How does a binder grip a helical surface where greasy side chains sit beside charges of both signs? That is the problem posed by this site on a tetratricopeptide repeat-containing protein from an unclassified Luteibacter. Valines and an isoleucine offer nonpolar surface to bury, while nearby arginines and glutamates need water or polar partners.

The target sequence: MSTEPFVIDALRAISHDTIALVRLFEAGNYEDAAHCARRIVTLAHDARLMRVWSAAIVVQTTLARDDRAMPHPVDAGVVGLVEEVERASAALDSDSPGDDGPSPLHRESDLHITSF

The starting binder, a nanobody: QVQLQESGGGLVAAGGSLRLSCAASGNIFLIVEMGWYRQAPGKERELVASIDPDGITKYADSVKGRFTISRDNAKNTVYLAMASLKPEDTAVYYCAAGTLRGYAFRPPGADGMDYWGQGTQVTVSS

Predicted complex (target, then binder):
Amino acid sequence: MSTEPFVIDALRAISHDTIALVRLFEAGNYEDAAHCARRIVTLAHDARLMRVWSAAIVVQTTLARDDRAMPHPVDAGVVGLVEEVERASAALDSDSPGDDGPSPLHRESDLHITSF
Amino acid sequence: QVQLQESGGGLVAAGGSLRLSCAASGNIFLIVEMGWYRQAPGKERELVASIDPDGITKYADSVKGRFTISRDNAKNTVYLAMASLKPEDTAVYYCAAGTLRGYAFRPPGADGMDYWGQGTQVTVSS
């Protein structure tokens, strides 16, 4: 299986879990939101989406705290995660299928999930 | 860039049924929510039905029990099954799609949809 279908499937799953995380966070269910963040960390790492992975780690760490101030700082972390997921998804669109779809991970190697 | 293409509109007698389809193309990975809006002459555009990533649906009160929204994720297509159609259902029906950003940062009460189709006419004759 080529890496592009794997990355596409991973981003679809990450987007689903990010929506669930936002919904749970707004409902005050921080424990289940943290479970969503944990799944995103694993999916992003396995797909080598390092910027998404890093943003998800921030959210996971913030949600592990038992602090009432959490709504405000976690809001910023959730915003960052959403932005990185959108950035990664938008990079897939820049590769109109020339042969059989966007090429994952190619050229840009490390340090960022990117998507170029 | 996401493009939305509606189909299935037309003329139908009151009490009849129609099924609208909306196919999404382009960077469909940006889409997390899809829905249908309608605009009758002289009225503002209104939500008819929407479906979110978990399959949770919302309906306008005027269509509950008569219309059903569904989504085929494999085809990136949303459907609106309309039954028991009435002349007041006559309108242009627009498909709309929301992104993760639009969903996550939507102000309360805003529709939050980022992409819109060109619309398909539904006319219900008495």

Numbering runs sequentially along each chain, not by an antibody scheme. Every substitution is in the binder, and each mutant is built from and compared with the incumbent, the best design so far. All structures and outcomes here are a computational model's reading of the interface, with nothing measured at the bench.

What does Val32Leu/Arg101Tyr do? Val32, in the binding loop CDR1, touches target Ile19, while Arg101 in CDR3 forms a salt bridge with target Glu83 and a backbone hydrogen bond to Glu86.

Prediction: Binding is far weaker, and the model cannot place the nanobody reliably. With no trustworthy contacts to read, neither substitution can be singled out.

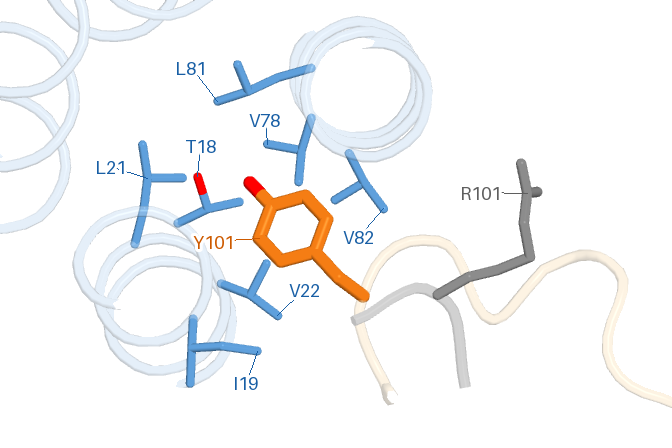
Arg101Tyr overlaid on the earlier pose near target Ile19, Val22 and Val82, with the old side chain gray, the new one orange and target residues blue. Throughout, dashed lines are the polar contacts of just the one model drawn; the text counts only contacts that most of the models share.

How does Phe29Leu/Ala104Val fare? Phe29 in CDR1 rests against target Arg12, Ser89 and Leu92, and Ala104 in CDR3 meets target Val22.

Prediction: Affinity rises, making this the incumbent. In a shifted pose, Leu29 touches target Ile8, Ser89 and Leu92, and Val104 reaches Val82. Valine may cover the nonpolar patch better than alanine, though either substitution could be responsible.

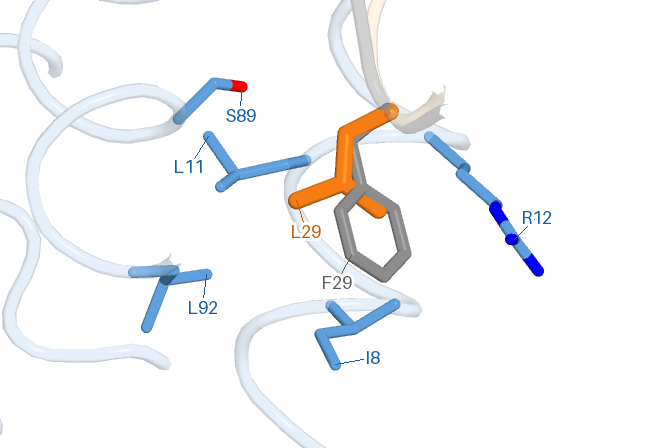
Phe29Leu with target Ile8, Arg12, Ser89 and Leu92.

What about Phe105Arg? This CDR3 phenylalanine lies on target Val79 and Val82.

Prediction: Binding is stronger, and the substitution is kept. The binder moves, and Arg105 forms a salt bridge with target Glu83. At the acidic edge of the valine patch, a complementary charge seems more useful than an aromatic ring.

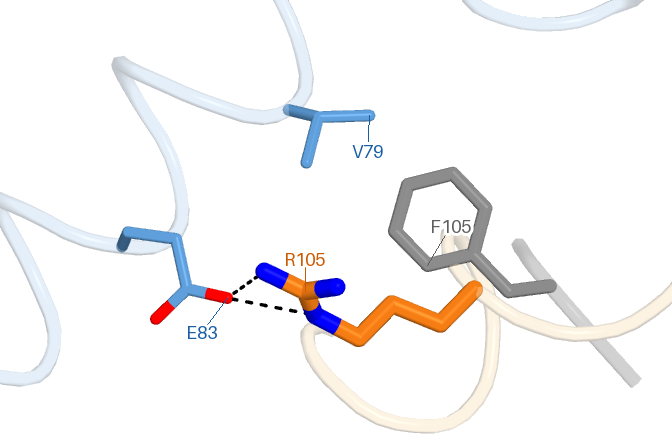
Phe105Arg near target Val79 and Glu83, with the old binder overlaid on the new pose.

What follows from Leu30Trp/Met34Leu? In CDR1, Leu30 nestles among target Ser15, Ile19, Val85 and Glu86, while Met34 has no lasting target contact.

Prediction: Affinity falls sharply, and no dependable pose emerges. Tryptophan may be too bulky for leucine's niche, although Met34Leu could also disturb the nanobody itself.

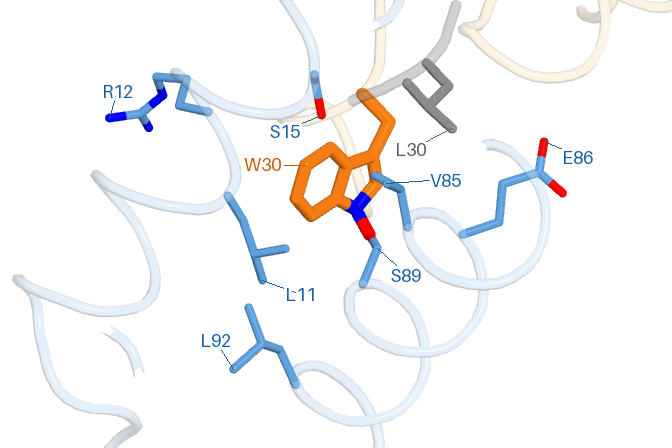
Leu30Trp with target Ser15, Val85, Glu86 and Ser89.

Where does Pro53Asp/Tyr103Arg lead? Pro53 in CDR2 only grazes target Arg23. Tyr103 in CDR3 lies against target Val22 and Glu26, hydrogen bonding to the latter.

Prediction: Stronger binding carries both substitutions forward. The pose adjusts, with Asp53 pairing with target Arg23 and Arg103 with target Glu26. These salt bridges apparently outweigh the cost of putting Arg103 near the similarly charged Arg23.

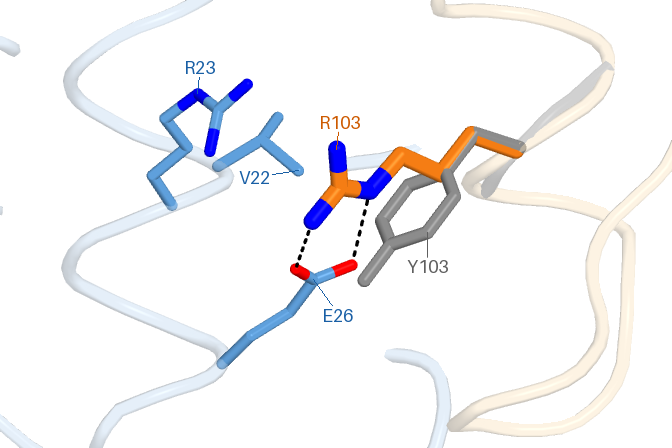
Tyr103Arg with target Val22, Arg23 and Glu26.

What happens with Leu100Trp/Val104Ile? In CDR3, Leu100 contacts target Thr18, Ile19, Val22 and Val82, and Val104 covers Val22, Val79 and Val82.

Prediction: Binding is much weaker, with no convincing placement of the binder. Both side chains grow over the same patch, so crowding is a plausible cause.

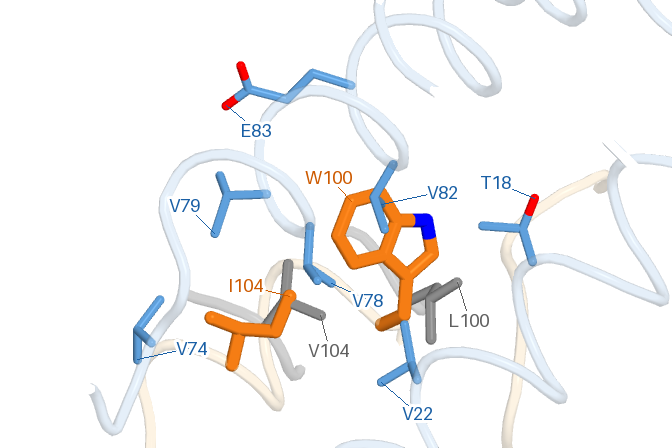
Leu100Trp/Val104Ile overlaid on the earlier pose near target Thr18, Val22, Val79 and Val82.

How does Leu29Phe/Arg101Leu compare? Leu29 now touches target Leu11 and Ser89. Arg101 lies along target Glu83 and Glu86, forming a salt bridge with Glu86.

Prediction: Affinity is about the same, so the incumbent stays. With the pose shifted, Phe29 meets target Arg12, Ser89 and Leu92, while Leu101 contacts Val82, Glu83 and Glu86. Extra packing may compensate for the lost salt bridge, or the two substitutions may offset each other.

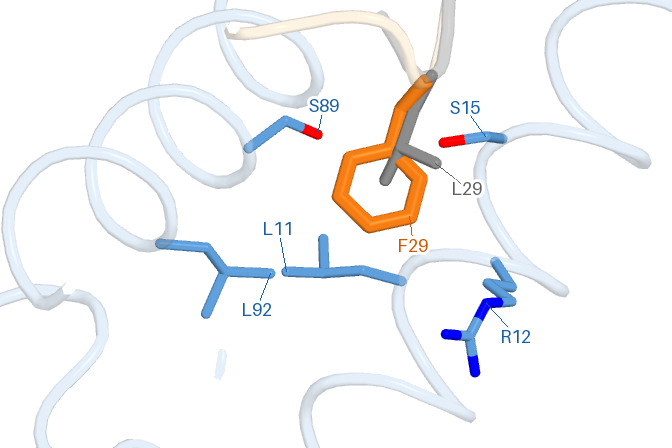
Leu29Phe with target Leu11, Arg12, Ser89 and Leu92.

What comes of Asn27Tyr/Leu29Ile? Asn27 in CDR1 hydrogen bonds to the backbone of target Glu86 and touches Ser89 and Ala90. Leu29 sits against target Leu11 and Ser89.

Prediction: Affinity falls steeply. The binder repositions, leaving Tyr27 hydrogen bonded to target Ser89 and Ile29 against Ser15. Losing the backbone bond may matter, as may isoleucine's branching close to the loop's main chain.

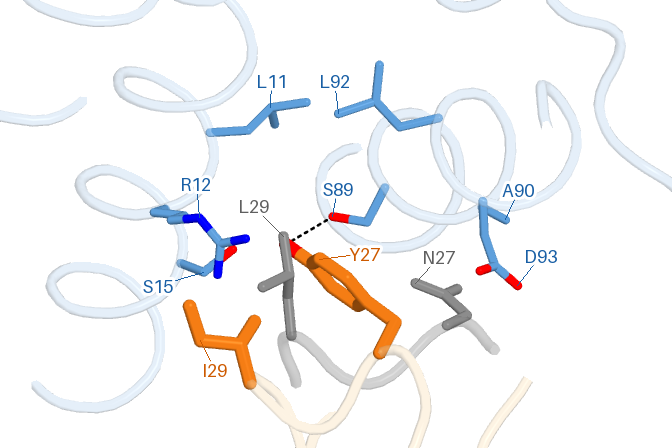
Asn27Tyr/Leu29Ile with target Leu11, Ser15, Ser89 and Ala90.

What is the effect of Leu100Tyr/Arg101Ser? Leu100 sits among target Thr18, Ile19, Val22 and Val82, and Arg101 runs past target Glu83 to pair with Glu86.

Prediction: Binding is far weaker, and the model finds no reliable arrangement. Tyrosine's ring and hydroxyl may fit the nonpolar patch poorly, while serine probably lacks the reach to replace arginine's contacts.

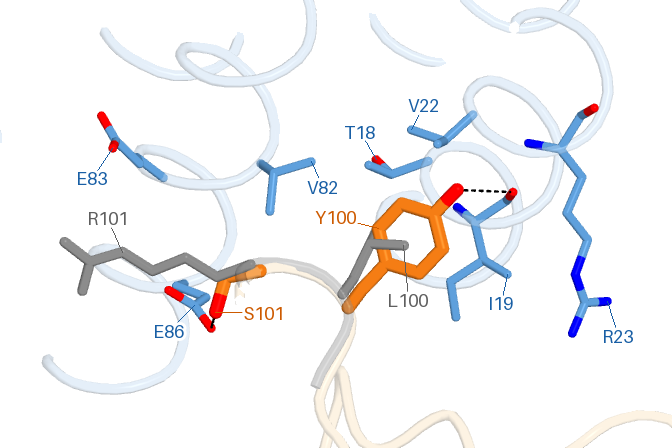
Leu100Tyr/Arg101Ser with target Ile19, Val22, Val82, Glu83 and Glu86.

How does Val32Ile do? The existing valine touches target Ile19.

Prediction: Affinity is essentially unchanged, and valine stays. Despite a shift in pose, isoleucine meets the same Ile19, suggesting that its extra carbon finds little more to bury.

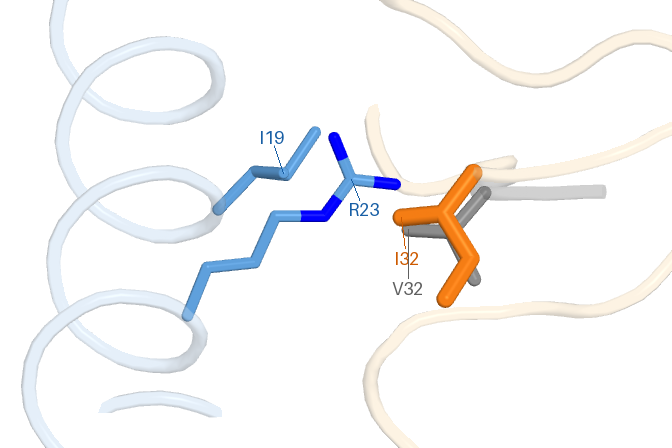
Val32Ile with target Ile19 and Arg23.

What about Asp54Gln/Gly98Gln? Asp54 in CDR2 forms a salt bridge with target Arg23, whereas Gly98 in CDR3 makes no persistent target contact.

Prediction: Affinity rises, and this mutant becomes the incumbent. In the altered pose, Gln54 rests against Arg23, and Gln98 has no regular target partner. The contacts do not explain the gain. Less repulsion among the binder's aspartates at 52, 53 and 54 is one possibility, and a less flexible CDR3 is another.

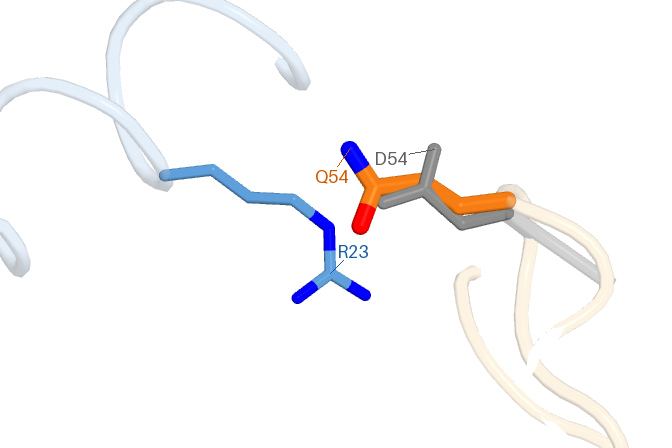
Asp54Gln with target Arg23.

Where does Leu30Ile/Asp52Glu take things? Leu30 contacts target Ser15, Ile19, Val85 and Glu86, and Asp52 in CDR2 pairs with target Arg23.

Prediction: Binding is weaker. The pose moves and Glu52 keeps the salt bridge, but Ile30 retains only Glu86 from leucine's partners. This suggests that shape matters at position 30, though the longer acid could contribute.

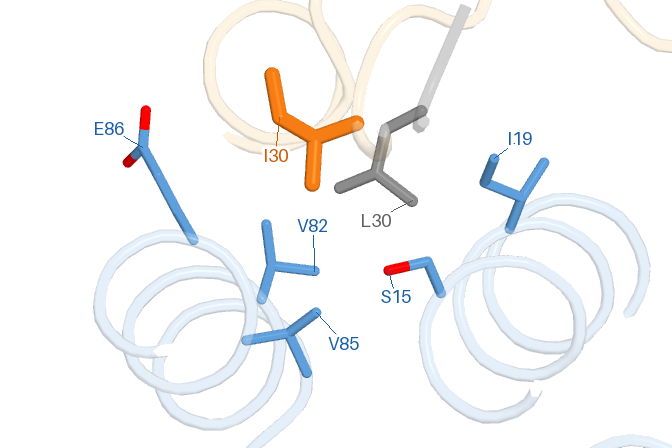
Leu30Ile with target Ser15, Ile19, Val85 and Glu86.

What does Asn27His/Gln54Tyr bring? Asn27 bonds to the backbone of target Glu86 beside Ser89 and Ala90, and Gln54 leans on target Arg23.

Prediction: Affinity falls. His27 touches target Ala90 and hydrogen bonds to Asp93, while Tyr54 stays against Arg23. As the pose shifts, binder Arg101 loses its hold on Glu86, so the new hydrogen bond may be a poor trade for the contacts with that glutamate.

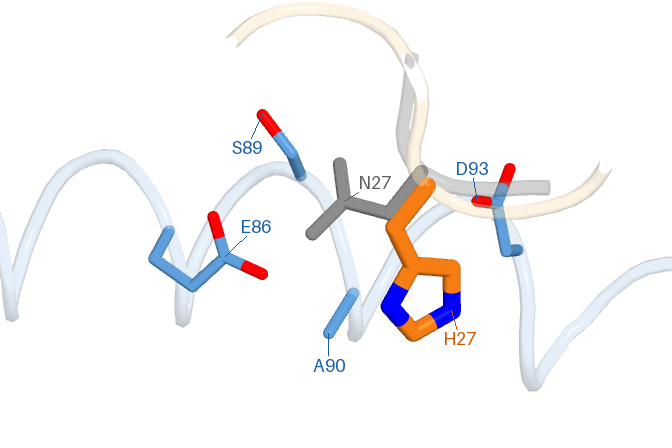
Asn27His with target Glu86, Ser89, Ala90 and Asp93.

What happens when Arg103Tyr restores the starting residue? Arg103 pairs with target Glu26 while sitting near the positive target Arg23.

Prediction: The reversion gives weaker binding. Tyr103 touches target Val22 and hydrogen bonds to Arg23 and Glu26, but binder Asp52 loses its salt bridge to Arg23. This lone substitution shows that the model prefers arginine here, probably for its charge pairing with Glu26.

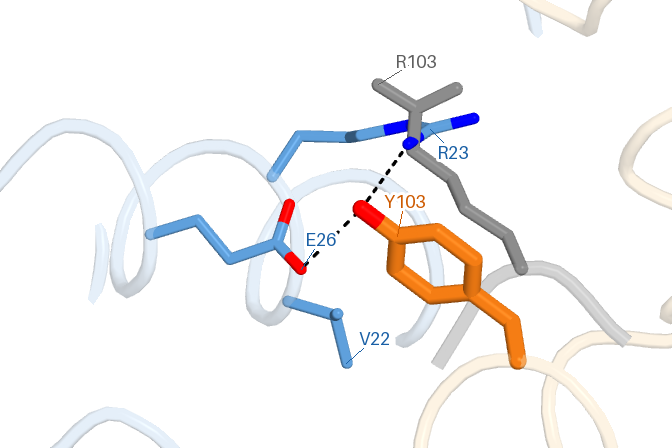
Arg103Tyr with target Val22, Arg23 and Glu26.

How does Leu30Asp/Arg101Ile turn out? Leu30 lies among target Ser15, Ile19, Val85 and Glu86, and Arg101 now forms salt bridges with both Glu83 and Glu86.

Prediction: Affinity falls. Asp30 merely brushes target Ile19 and Glu86, while Ile101 contacts Val82, Glu83 and Glu86 without charge pairing. An acid likely suits the greasy niche beside Glu86 poorly, although its effect cannot be separated from that of Ile101.

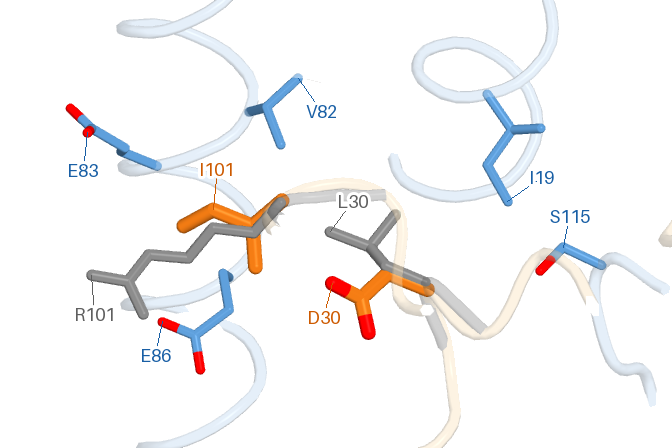
Leu30Asp/Arg101Ile near target Ile19, Val82, Glu83 and Glu86, with the old binder overlaid on the new pose.

What results from Gly26Val/Leu100His? Gly26 in CDR1 skims target Asp93, and Leu100 covers target Thr18, Ile19, Val22 and Val82.

Prediction: Binding is much weaker, and the binder's position becomes uncertain. A polar ring may be a poor substitute for leucine on this patch, and replacing glycine could also strain CDR1.

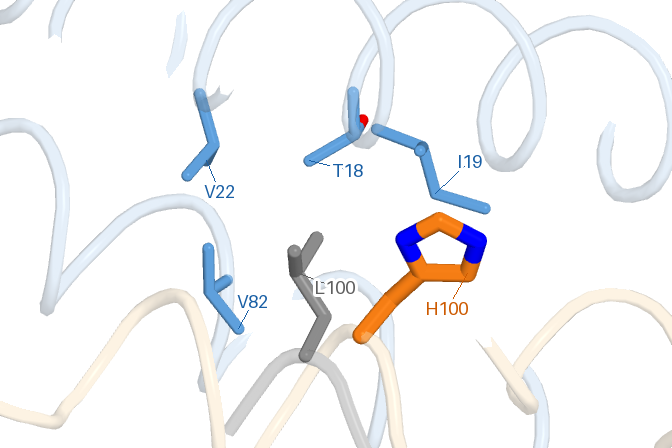
Leu100His overlaid on the earlier pose near target Thr18, Ile19, Val22 and Val82.

What does Asp53Thr do? Asp53 forms a salt bridge with target Arg23.

Prediction: Affinity holds roughly level, so aspartate remains. In a shifted pose, Thr53 hydrogen bonds to Arg23 and touches target Ser115. Binder Gln54 also bonds to Arg23, and binder Met34 reaches target Phe116. Together these contacts may make up for the lost charge.

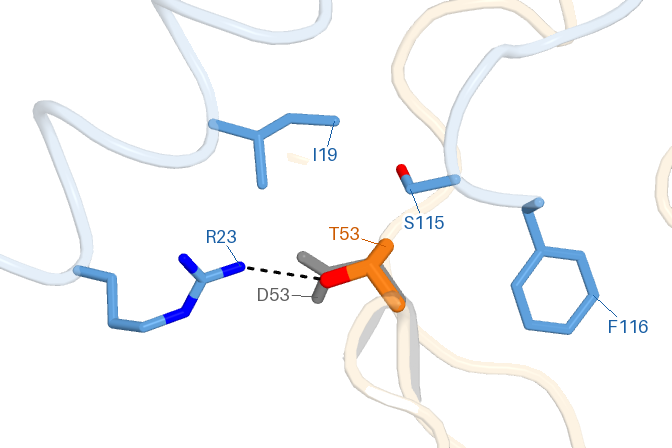
Asp53Thr near target Arg23, Ser115 and Phe116, with the old binder overlaid on the new pose.

The best design overall carries Phe29Leu/Pro53Asp/Asp54Gln/Gly98Gln/Tyr103Arg/Ala104Val/Phe105Arg. Its predicted binding is far stronger than the starting nanobody's, and its interface is modelled with confidence.

Its sequence: QVQLQESGGGLVAAGGSLRLSCAASGNILLIVEMGWYRQAPGKERELVASIDDQGITKYADSVKGRFTISRDNAKNTVYLAMASLKPEDTAVYYCAAQTLRGRVRRPPGADGMDYWGQGTQVTVSS

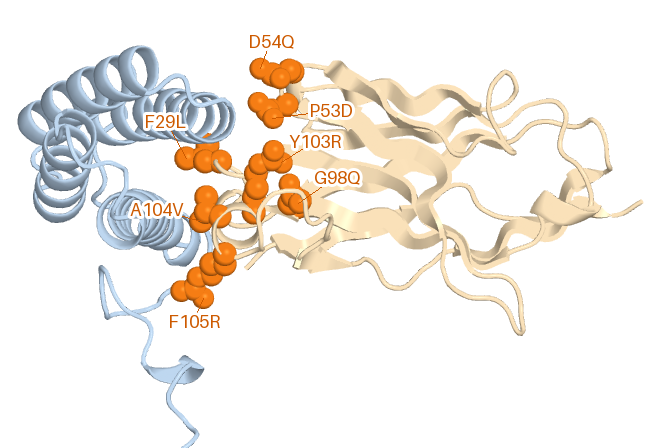
The final complex, with the target pale blue, the binder pale orange and side chains that differ from the start as orange spheres.

For this target, the predictions favor an aliphatic center with complementary charges around it. Binder Leu30 and Leu100 span the surface around target Ile19, Val22, Val82 and Val85, supported by valine at 104 and valine or isoleucine at 32. At the rim, they favor binder Arg103 facing target Glu26 and binder Arg105 facing target Glu83, each backed by a single substitution. Binder Arg101 pairs with target Glu83 and Glu86, though leucine is tolerated there alongside Phe29. Target Arg23 is well served by an acid at binder position 52, aspartate or threonine at 53, and glutamine at 54, while binder Asn27 secures the target backbone.

The predictions argue against rings at position 100, against replacing Leu30 with something bulkier, differently branched or charged, and against rings in place of Asn27. Those warnings all come from paired substitutions, so they rest on recurring patterns and leave each residue's share uncertain.